Editing a minibinder against a Blautia amidohydrolase-related protein

The target is the amidohydrolase-related domain-containing protein from Blautia sp. OF03-15BH.

Target sequence: MIDTHIHVGDIEEINKAVKKAEYEQYVLLSGSVAPKCVWGNLELLDIKKKAPEKIYTYACFHTTGKGAPEADELLRQVQAYHKVGFDGMKLLFGKPELRKAYGVSLCDECYDPMYDFLEKNNIPVLLHSNDPVEFWDKERIPKWAIGAGYYCDETYPTHEQIREETIGILKKHPKLNLTIAHIFFLSNSDRYDLAEEYLPIALEWTKRMYPDPAEQEKIKEKLLALVEK

Starting binder sequence: GLTPLDDIDVDVTYDEGIVRIRIDLSDLDEDDFLFIYVTLYDDDDGGEILFEYAAFVNVNDDTFTLSLPTDDDDVEVEVDVYLYE

Modelled complex:
Amino acid sequence: MIDTHIHVGDIEEINKAVKKAEYEQYVLLSGSVAPKCVWGNLELLDIKKKAPEKIYTYACFHTTGKGAPEADELLRQVQAYHKVGFDGMKLLFGKPELRKAYGVSLCDECYDPMYDFLEKNNIPVLLHSNDPVEFWDKERIPKWAIGAGYYCDETYPTHEQIREETIGILKKHPKLNLTIAHIFFLSNSDRYDLAEEYLPIALEWTKRMYPDPAEQEKIKEKLLALVEK
Amino acid sequence: GLTPLDDIDVDVTYDEGIVRIRIDLSDLDEDDFLFIYVTLYDDDDGGEILFEYAAFVNVNDDTFTLSLPTDDDDVEVEVDVYLYE
Repeated sequence: MIDTHIHVGDIEEINKAVKKAEYEQYVLLSGSVAPKCVWGNLELLDIKKKAPEKIYTYACFHTTGKGAPEADELLRQVQAYHKVGFDGMKLLFGKPELRKAYGVSLCDECYDPMYDFLEKNNIPVLLHSNDPVEFWDKERIPKWAIGAGYYCDETYPTHEQIREETIGILKKHPKLNLTIAHIFFLSNSDRYDLAEEYLPIALEWTKRMYPDPAEQEKIKEKLLALVEK
Repeated sequence: GLTPLDDIDVDVTYDEGIVRIRIDLSDLDEDDFLFIYVTLYDDDDGGEILFEYAAFVNVNDDTFTLSLPTDDDDVEVEVDVYLYE
């Protein structure tokens, strides 16, 4: 679980990191459900108020983490975050653990109102889709990933299934401004360099937000998984 | 920042594995934003936290309703409502 709270005592370090970020900042949700992602979204807004011409923010959705998301709730969230001033949305629905927990395809009709709104308004979307393929192979998965609980056994959707469902999003919503955190999707965006550009920023924030070395290492490995592909 | 709204009307009901929270927004300005924090407690002895949820809400209707699944029909619900400014 990523703690996205920003303490007042840390404000000078936050301002330094924001200046390094150039144009964009991510709120990372390490498979967690609300409320912590909502708090992180609010902290990004406060940071943006301080330098509105330089800071671009992406909000994370929040769900109960139990079953398929409700279409009207997803639409309500994206409309609220867009109206309050977020520049884009970060979607974690394609993480294998969340895809399994939600129990519906990444291109399920429950997502259609949200995607239609994002597409119509040309709102940038960063999607975490899939994990490294070795997480489905008990002989190849790194020990750190097993310890973090990332092993995808036979109860999980397959790597291919998540990939095909991600392609399904692009087929249903061909004008969606979608960037895949994983390199393997180039069809709507050739912006893999942009996704890699965010990794140094996220790694720096991990150092400052998670001083416990074991917890920090878990978060770093999740960040690397968002870039790989 | 967040400012508590201590006098906002909140109705909580339980209906077959779902906690429904209804918040009266009629005294708020359209286009205000709320942060709503919900905690479900075990109704037993000392109240262990069972579930936490938050919502960020644009005021664009007279009511807001949140439905939360629960495995337990004996829950206590705390709802904290803040104006985001």

All structures and binding outcomes described here are computed rather than measured.

Step 1. The binder carrying S67K is predicted to outperform the starting design in binding the target. Serine 67, on binder strand 6, has no lasting contact, whereas the longer lysine just reaches target T64 and E70. Attraction between the lysine and the acidic E70 is a plausible cause, although the contact is light. Elsewhere, binder Y84 gains a hydrogen bond to target K49, while binder A54 and N58 lose theirs to target H62 and K83. S67K is kept, and this design becomes the reference, the best so far, on which further edits are made.

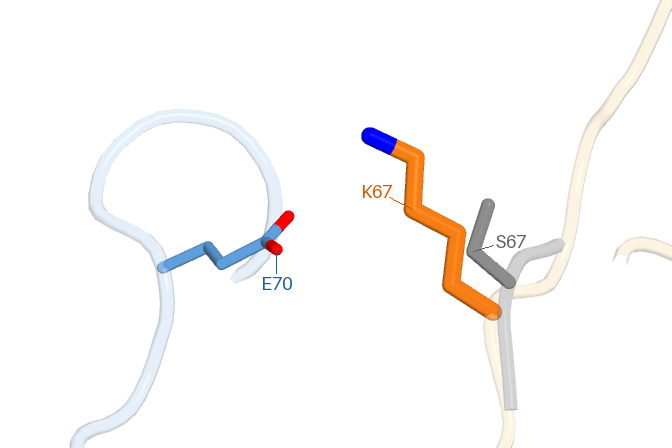
S67K near target E70, with the old side chain in gray, the new one in orange and the target in blue. Each close-up shows one of several predicted models, with close polar atoms joined by dashes; a bond that most other predictions lack is treated as absent in the text.

Step 2. With F64Y, the modelled binder performs like the reference. Phenylalanine 64, on strand 6, rests against target R76. Tyrosine preserves that contact and adds hydrogen bonds to target E73 and R76. Such bonds need not bring a net gain, since polar groups must give up bonds to water to form them, and that may be the case here. The edit is not kept.

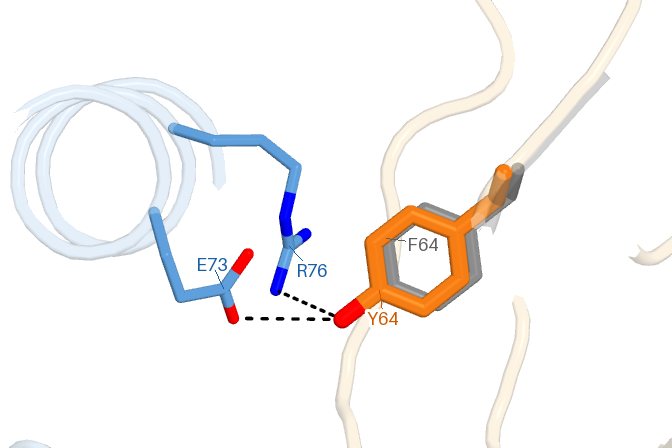
F64Y with target E73 and R76.

Step 3. After A54K, the binder is expected to show a large loss in affinity relative to the reference. Alanine 54, on strand 5, fits against target P35 and V38. Lysine retains V38 and makes a backbone hydrogen bond to target H62, but loses P35. Binder Y37 also leaves P35, and binder Y53 loses target A34 and its bond to the H62 backbone. A long, charged side chain seems to disrupt a snug nonpolar site, so alanine stays.

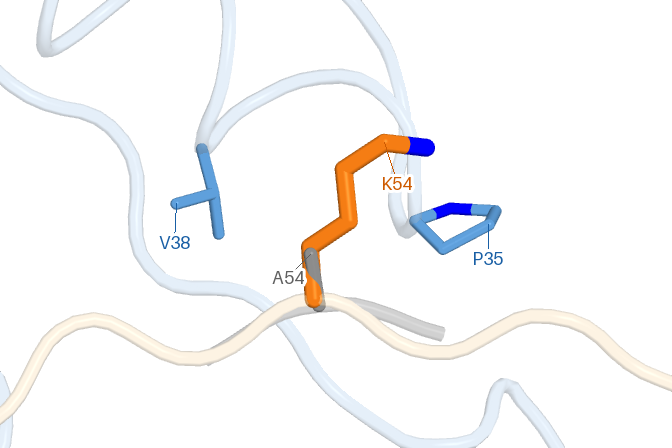
A54K with target P35 and V38.

Step 4. For Y53L, the predicted outcome is a large loss of affinity. Tyrosine 53, on strand 5, lies against target A34, T63 and T64 and hydrogen-bonds to both the backbone and side chain of target H62. Leucine only brushes target A34, P35 and T63. These target loops appear to need the reach of the ring, its hydroxyl or both, and leucine supplies neither. The edit is dropped.

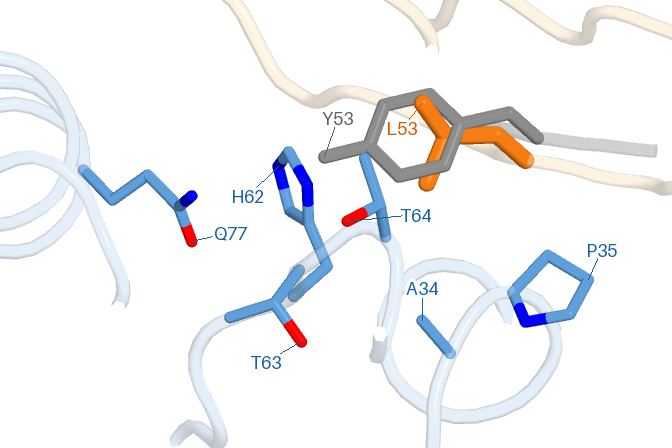
Y53L with target A34, P35, H62, T63, T64 and Q77.

Step 5. The D31N variant's predicted engagement with the target remains about steady. Aspartate 31, on strand 4, touches target K83 and forms a salt bridge with it. Asparagine, similar in size but neutral, keeps the contact and forms a hydrogen bond instead. The negative charge therefore looks dispensable. The reference is unchanged.

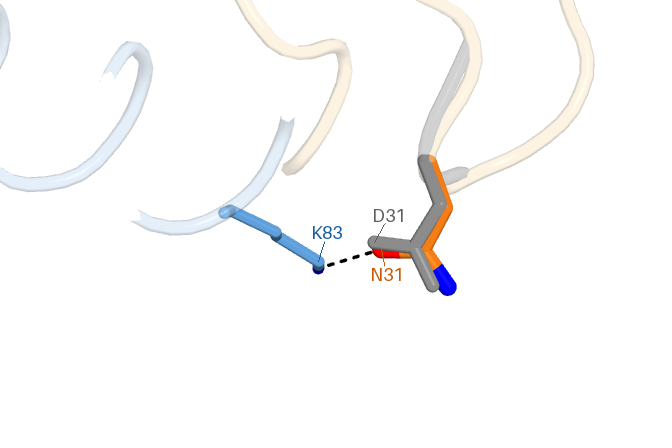
D31N with target K83.

Step 6. Together, F33I, F35L, E52D and F64H are predicted to leave the binder holding the target far less tightly. On strand 4, binder I33 keeps target V84 but loses the contact that phenylalanine makes with target K83. The other edited residues retain their target partners: V38, W39 and L42 for binder L35, P35 for binder D52, and R76 for binder H64. Binder N58 also comes away from target A80. Reduced coverage of the helix bearing A80 and K83 may contribute, but this step cannot assign the loss to any one edit. None is kept.

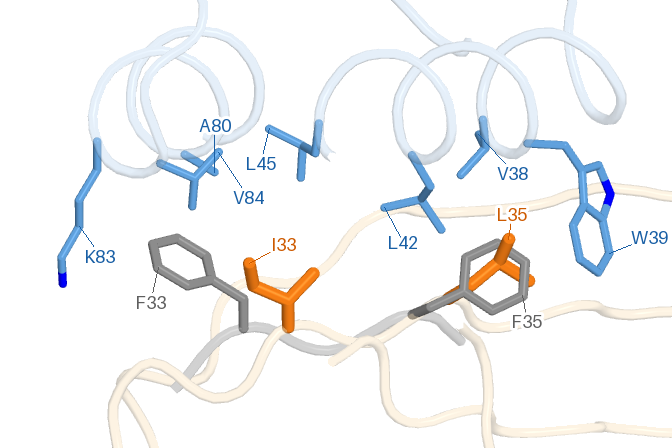
F35L and F33I with target V38, W39, L42, L45, A80, K83 and V84.

Step 7. The binder carrying L68P is predicted to underperform the reference by a wide margin. Leucine 68, on strand 6, only grazes target T64, and proline has no lasting contact, so the direct change explains little. Proline lacks the backbone NH used in strand pairing and may distort the sheet. That would fit the shifts on other strands, where binder Y37 moves from target P35 to W39 and binder F56 loses target A80. Leucine stays.

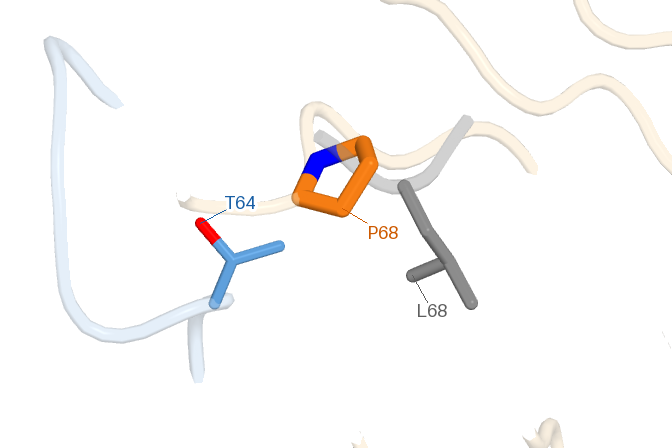
L68P with target T64.

Step 8. With Y37F, E52D, Y53T and F56M, the modelled binder falls far short of the reference. Binder residue 37 trades target P35 for V38 and W39, and binder D52 only skims P35. Binder T53 loses the tyrosine's hydrogen bonds to target H62 and its contacts with target T63 and T64. Binder M56 keeps target Y81 but exchanges L42, A80 and V84 for V38, N41, H62 and F86. The losses at position 53 recall step 4, though the four effects cannot be separated. All four edits are dropped.

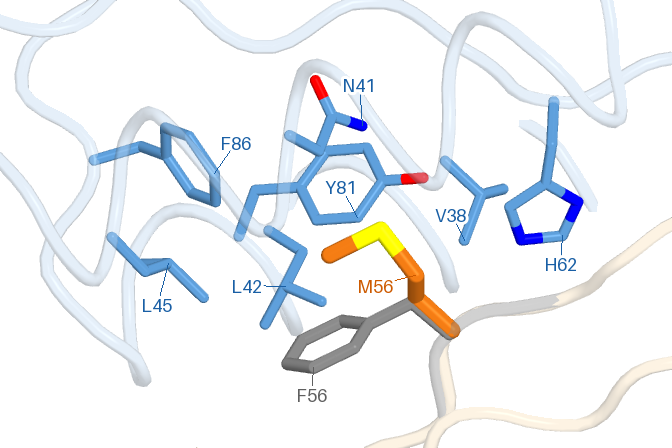
F56M with target V38, N41, L42, L45, H62, Y81 and F86.

Step 9. After F56I, computed affinity falls far below that of the reference. Phenylalanine 56, on strand 5, bridges two target helices, touching L42 on one and A80, Y81 and V84 on the other. Isoleucine retains L42, Y81 and a backbone hydrogen bond to target R76, but loses A80, V84 and the backbone bond to target H62. The shorter, branched side chain probably cannot fill this site as the flat ring does. Phenylalanine stays.

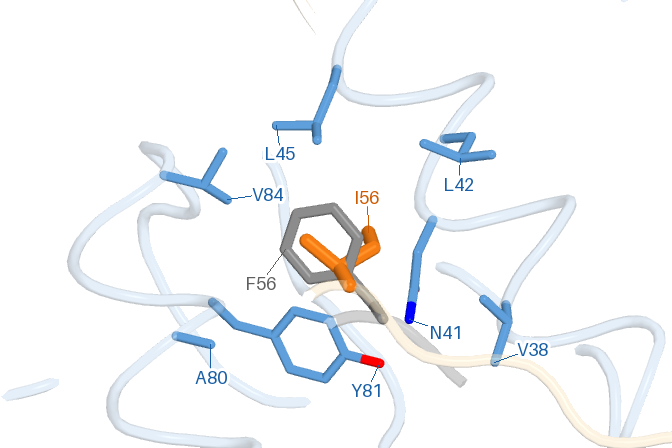
F56I with target V38, N41, L42, L45, A80, Y81 and V84.

Step 10. For F33L, the prediction is a large drop in affinity. Binder F33 covers target K83 and V84, whereas leucine reaches only V84, just as isoleucine does in step 6. Binder D31 also stops resting against K83. Much of a lysine side chain is hydrocarbon, and a broad ring may be better able to cover that stretch together with the neighboring valine. The edit is not kept.

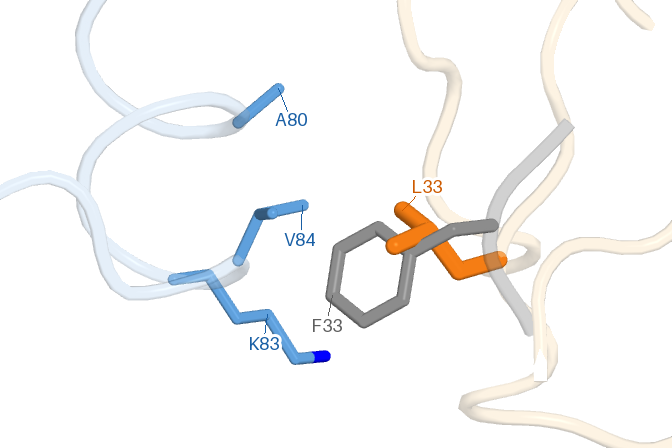
F33L with target A80, K83 and V84.

Step 11. The F51L variant's engagement with the target is expected to weaken. Phenylalanine 51, on strand 5, sits against target T64, which leucine hardly reaches. Nearby, binder Y53 loses target A34 and its bond to the backbone of target H62, and binder A54 loses target P35 while gaining a backbone bond to H62. The cost may come from these neighboring shifts rather than from the T64 contact itself. The reference stands.

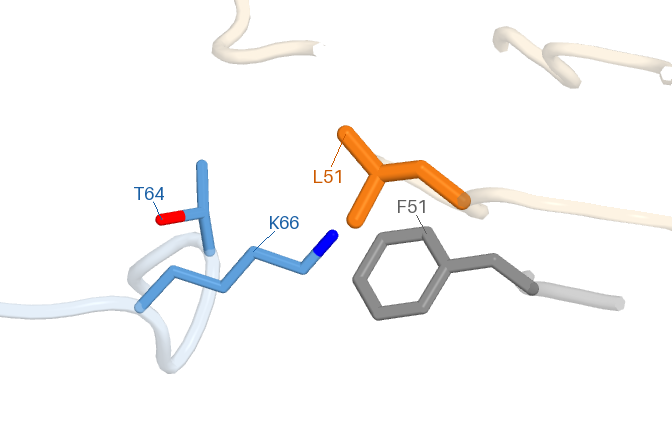
F51L with target T64 and K66.

Step 12. Y37V is predicted to leave the binder attached far less tightly. Tyrosine 37, on strand 4, lies against target P35, while valine contacts target V38 and W39. Binder Y53 rearranges too, giving up target A34, T64 and a hydrogen bond to H62 for bonds to target E73 and Q77. Aromatic rings often sit well against proline, and the tyrosine may also help hold Y53 in place. The edit is dropped.

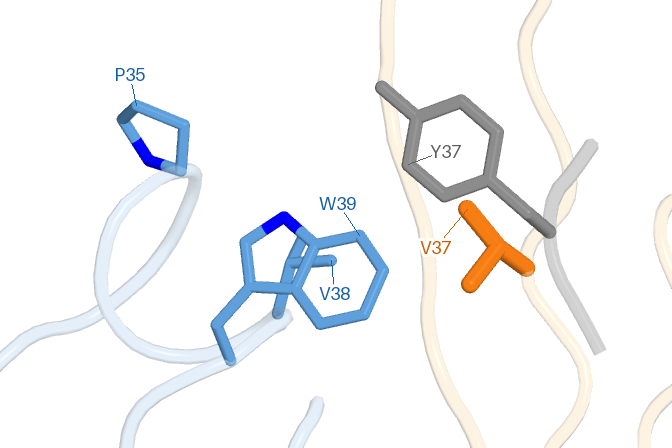
Y37V with target P35, V38 and W39.

Step 13. The binder carrying L2V, E52Q, F56Y and F64Y is predicted to bind far worse than the reference. Binder residue 2 moves from target W39 to L42, binder Q52 only brushes target A34 and P35, and binder Y64 touches target R76 without the hydrogen bonds of step 2. Binder Y56 bonds to the backbone of target V38 but loses target A80 and V84. Accommodating a hydroxyl may pull the ring out of its nonpolar seat, although F56Y is not tested alone. None of these edits is kept.

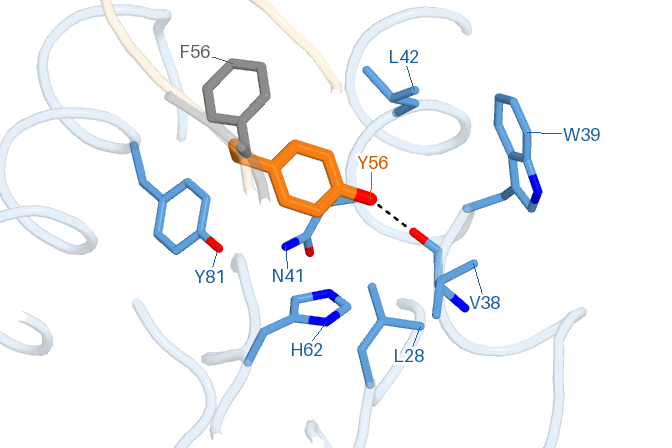
F56Y with target L28, V38, W39, N41, L42, H62 and Y81.

Step 14. With F35V, F51M, N58H and F64Y, the modelled binder outperforms the reference. Binder V35 keeps target V38 and W39 but gives up L42, and binder M51 no longer holds target T64. Binder H58 adds target K83 to the A80 contact that asparagine makes, and binder Y64 hydrogen-bonds to target E73 and R76. Elsewhere, binder Y37 gains target W39, while binder D31 loses its salt bridge to K83 and binder Y84 its bond to target K49.

Added contact along the target helix running from E73 to K83 may offset the losses, but no single edit can take the credit, and F64Y alone makes little difference in step 2. The result does suggest that contact between binder position 51 and target T64 is not essential. All four edits enter the new reference.

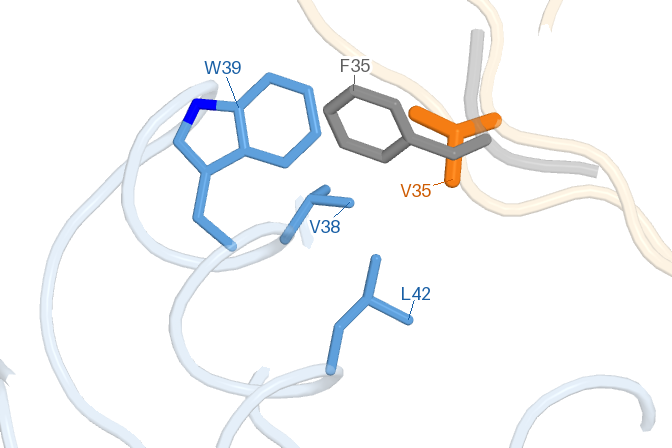
F35V with target V38, W39 and L42.

Step 15. After D27G, the binder is expected to have about the same affinity as the reference. Position 27 lies in a binder loop, where neither aspartate nor glycine makes lasting contact with the target. That probably explains why removing the side chain matters so little. The edit is not kept.

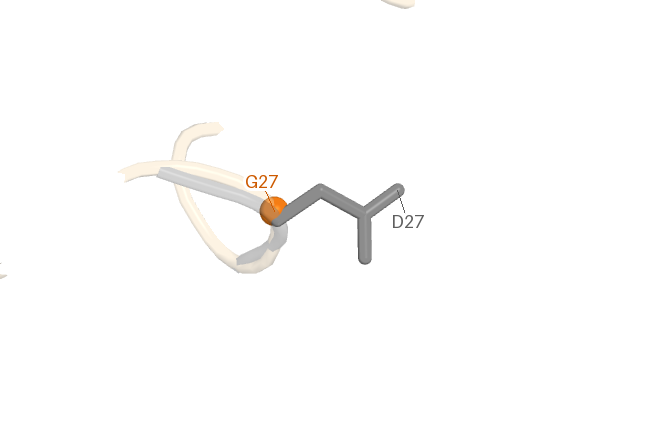
D27G, with no target residue close enough to be drawn.

The best design overall is the reference from step 14, which carries F35V, F51M, N58H, F64Y and S67K. It is predicted to bind far better than the starting design, and its interface is modelled with confidence.

Final binder sequence: GLTPLDDIDVDVTYDEGIVRIRIDLSDLDEDDFLVIYVTLYDDDDGGEILMEYAAFVHVNDDTYTLKLPTDDDDVEVEVDVYLYE

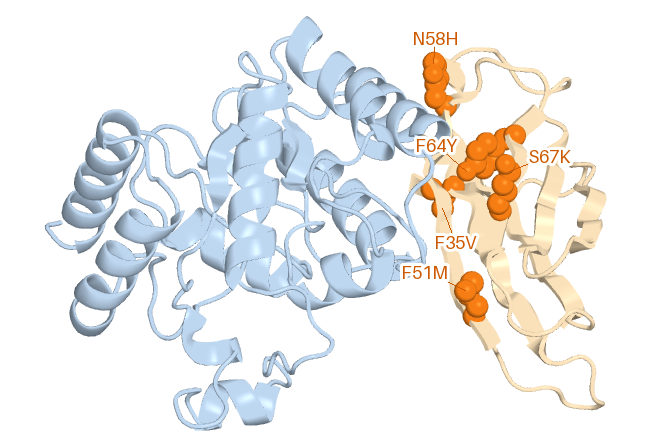
The final complex, with the target in pale blue, the binder in pale orange and the side chains that differ from the start as orange spheres.

For this target, the predictions favor a binder sheet that presents aromatic side chains at particular positions. Phenylalanine suits binder position 56, against target L42, A80, Y81 and V84, and position 33, over target K83 and V84. Tyrosine suits binder position 53, along target H62 to T64, and position 37, against target P35. Binder position 54 appears to need a small residue such as alanine, facing target P35 and V38.

Around this core, the predictions favor lysine at binder position 67, which forms a salt bridge with target E70 in the final model. They also favor binder V35, M51, H58 and Y64, but only as a set. The charges at binder positions 27 and 31 seem to matter little. The changes to avoid, on this computed evidence, are aliphatic replacements for the rings at 33, 37, 53 and 56, a long charged residue at 54, leucine at 51, and proline within the strand at 68.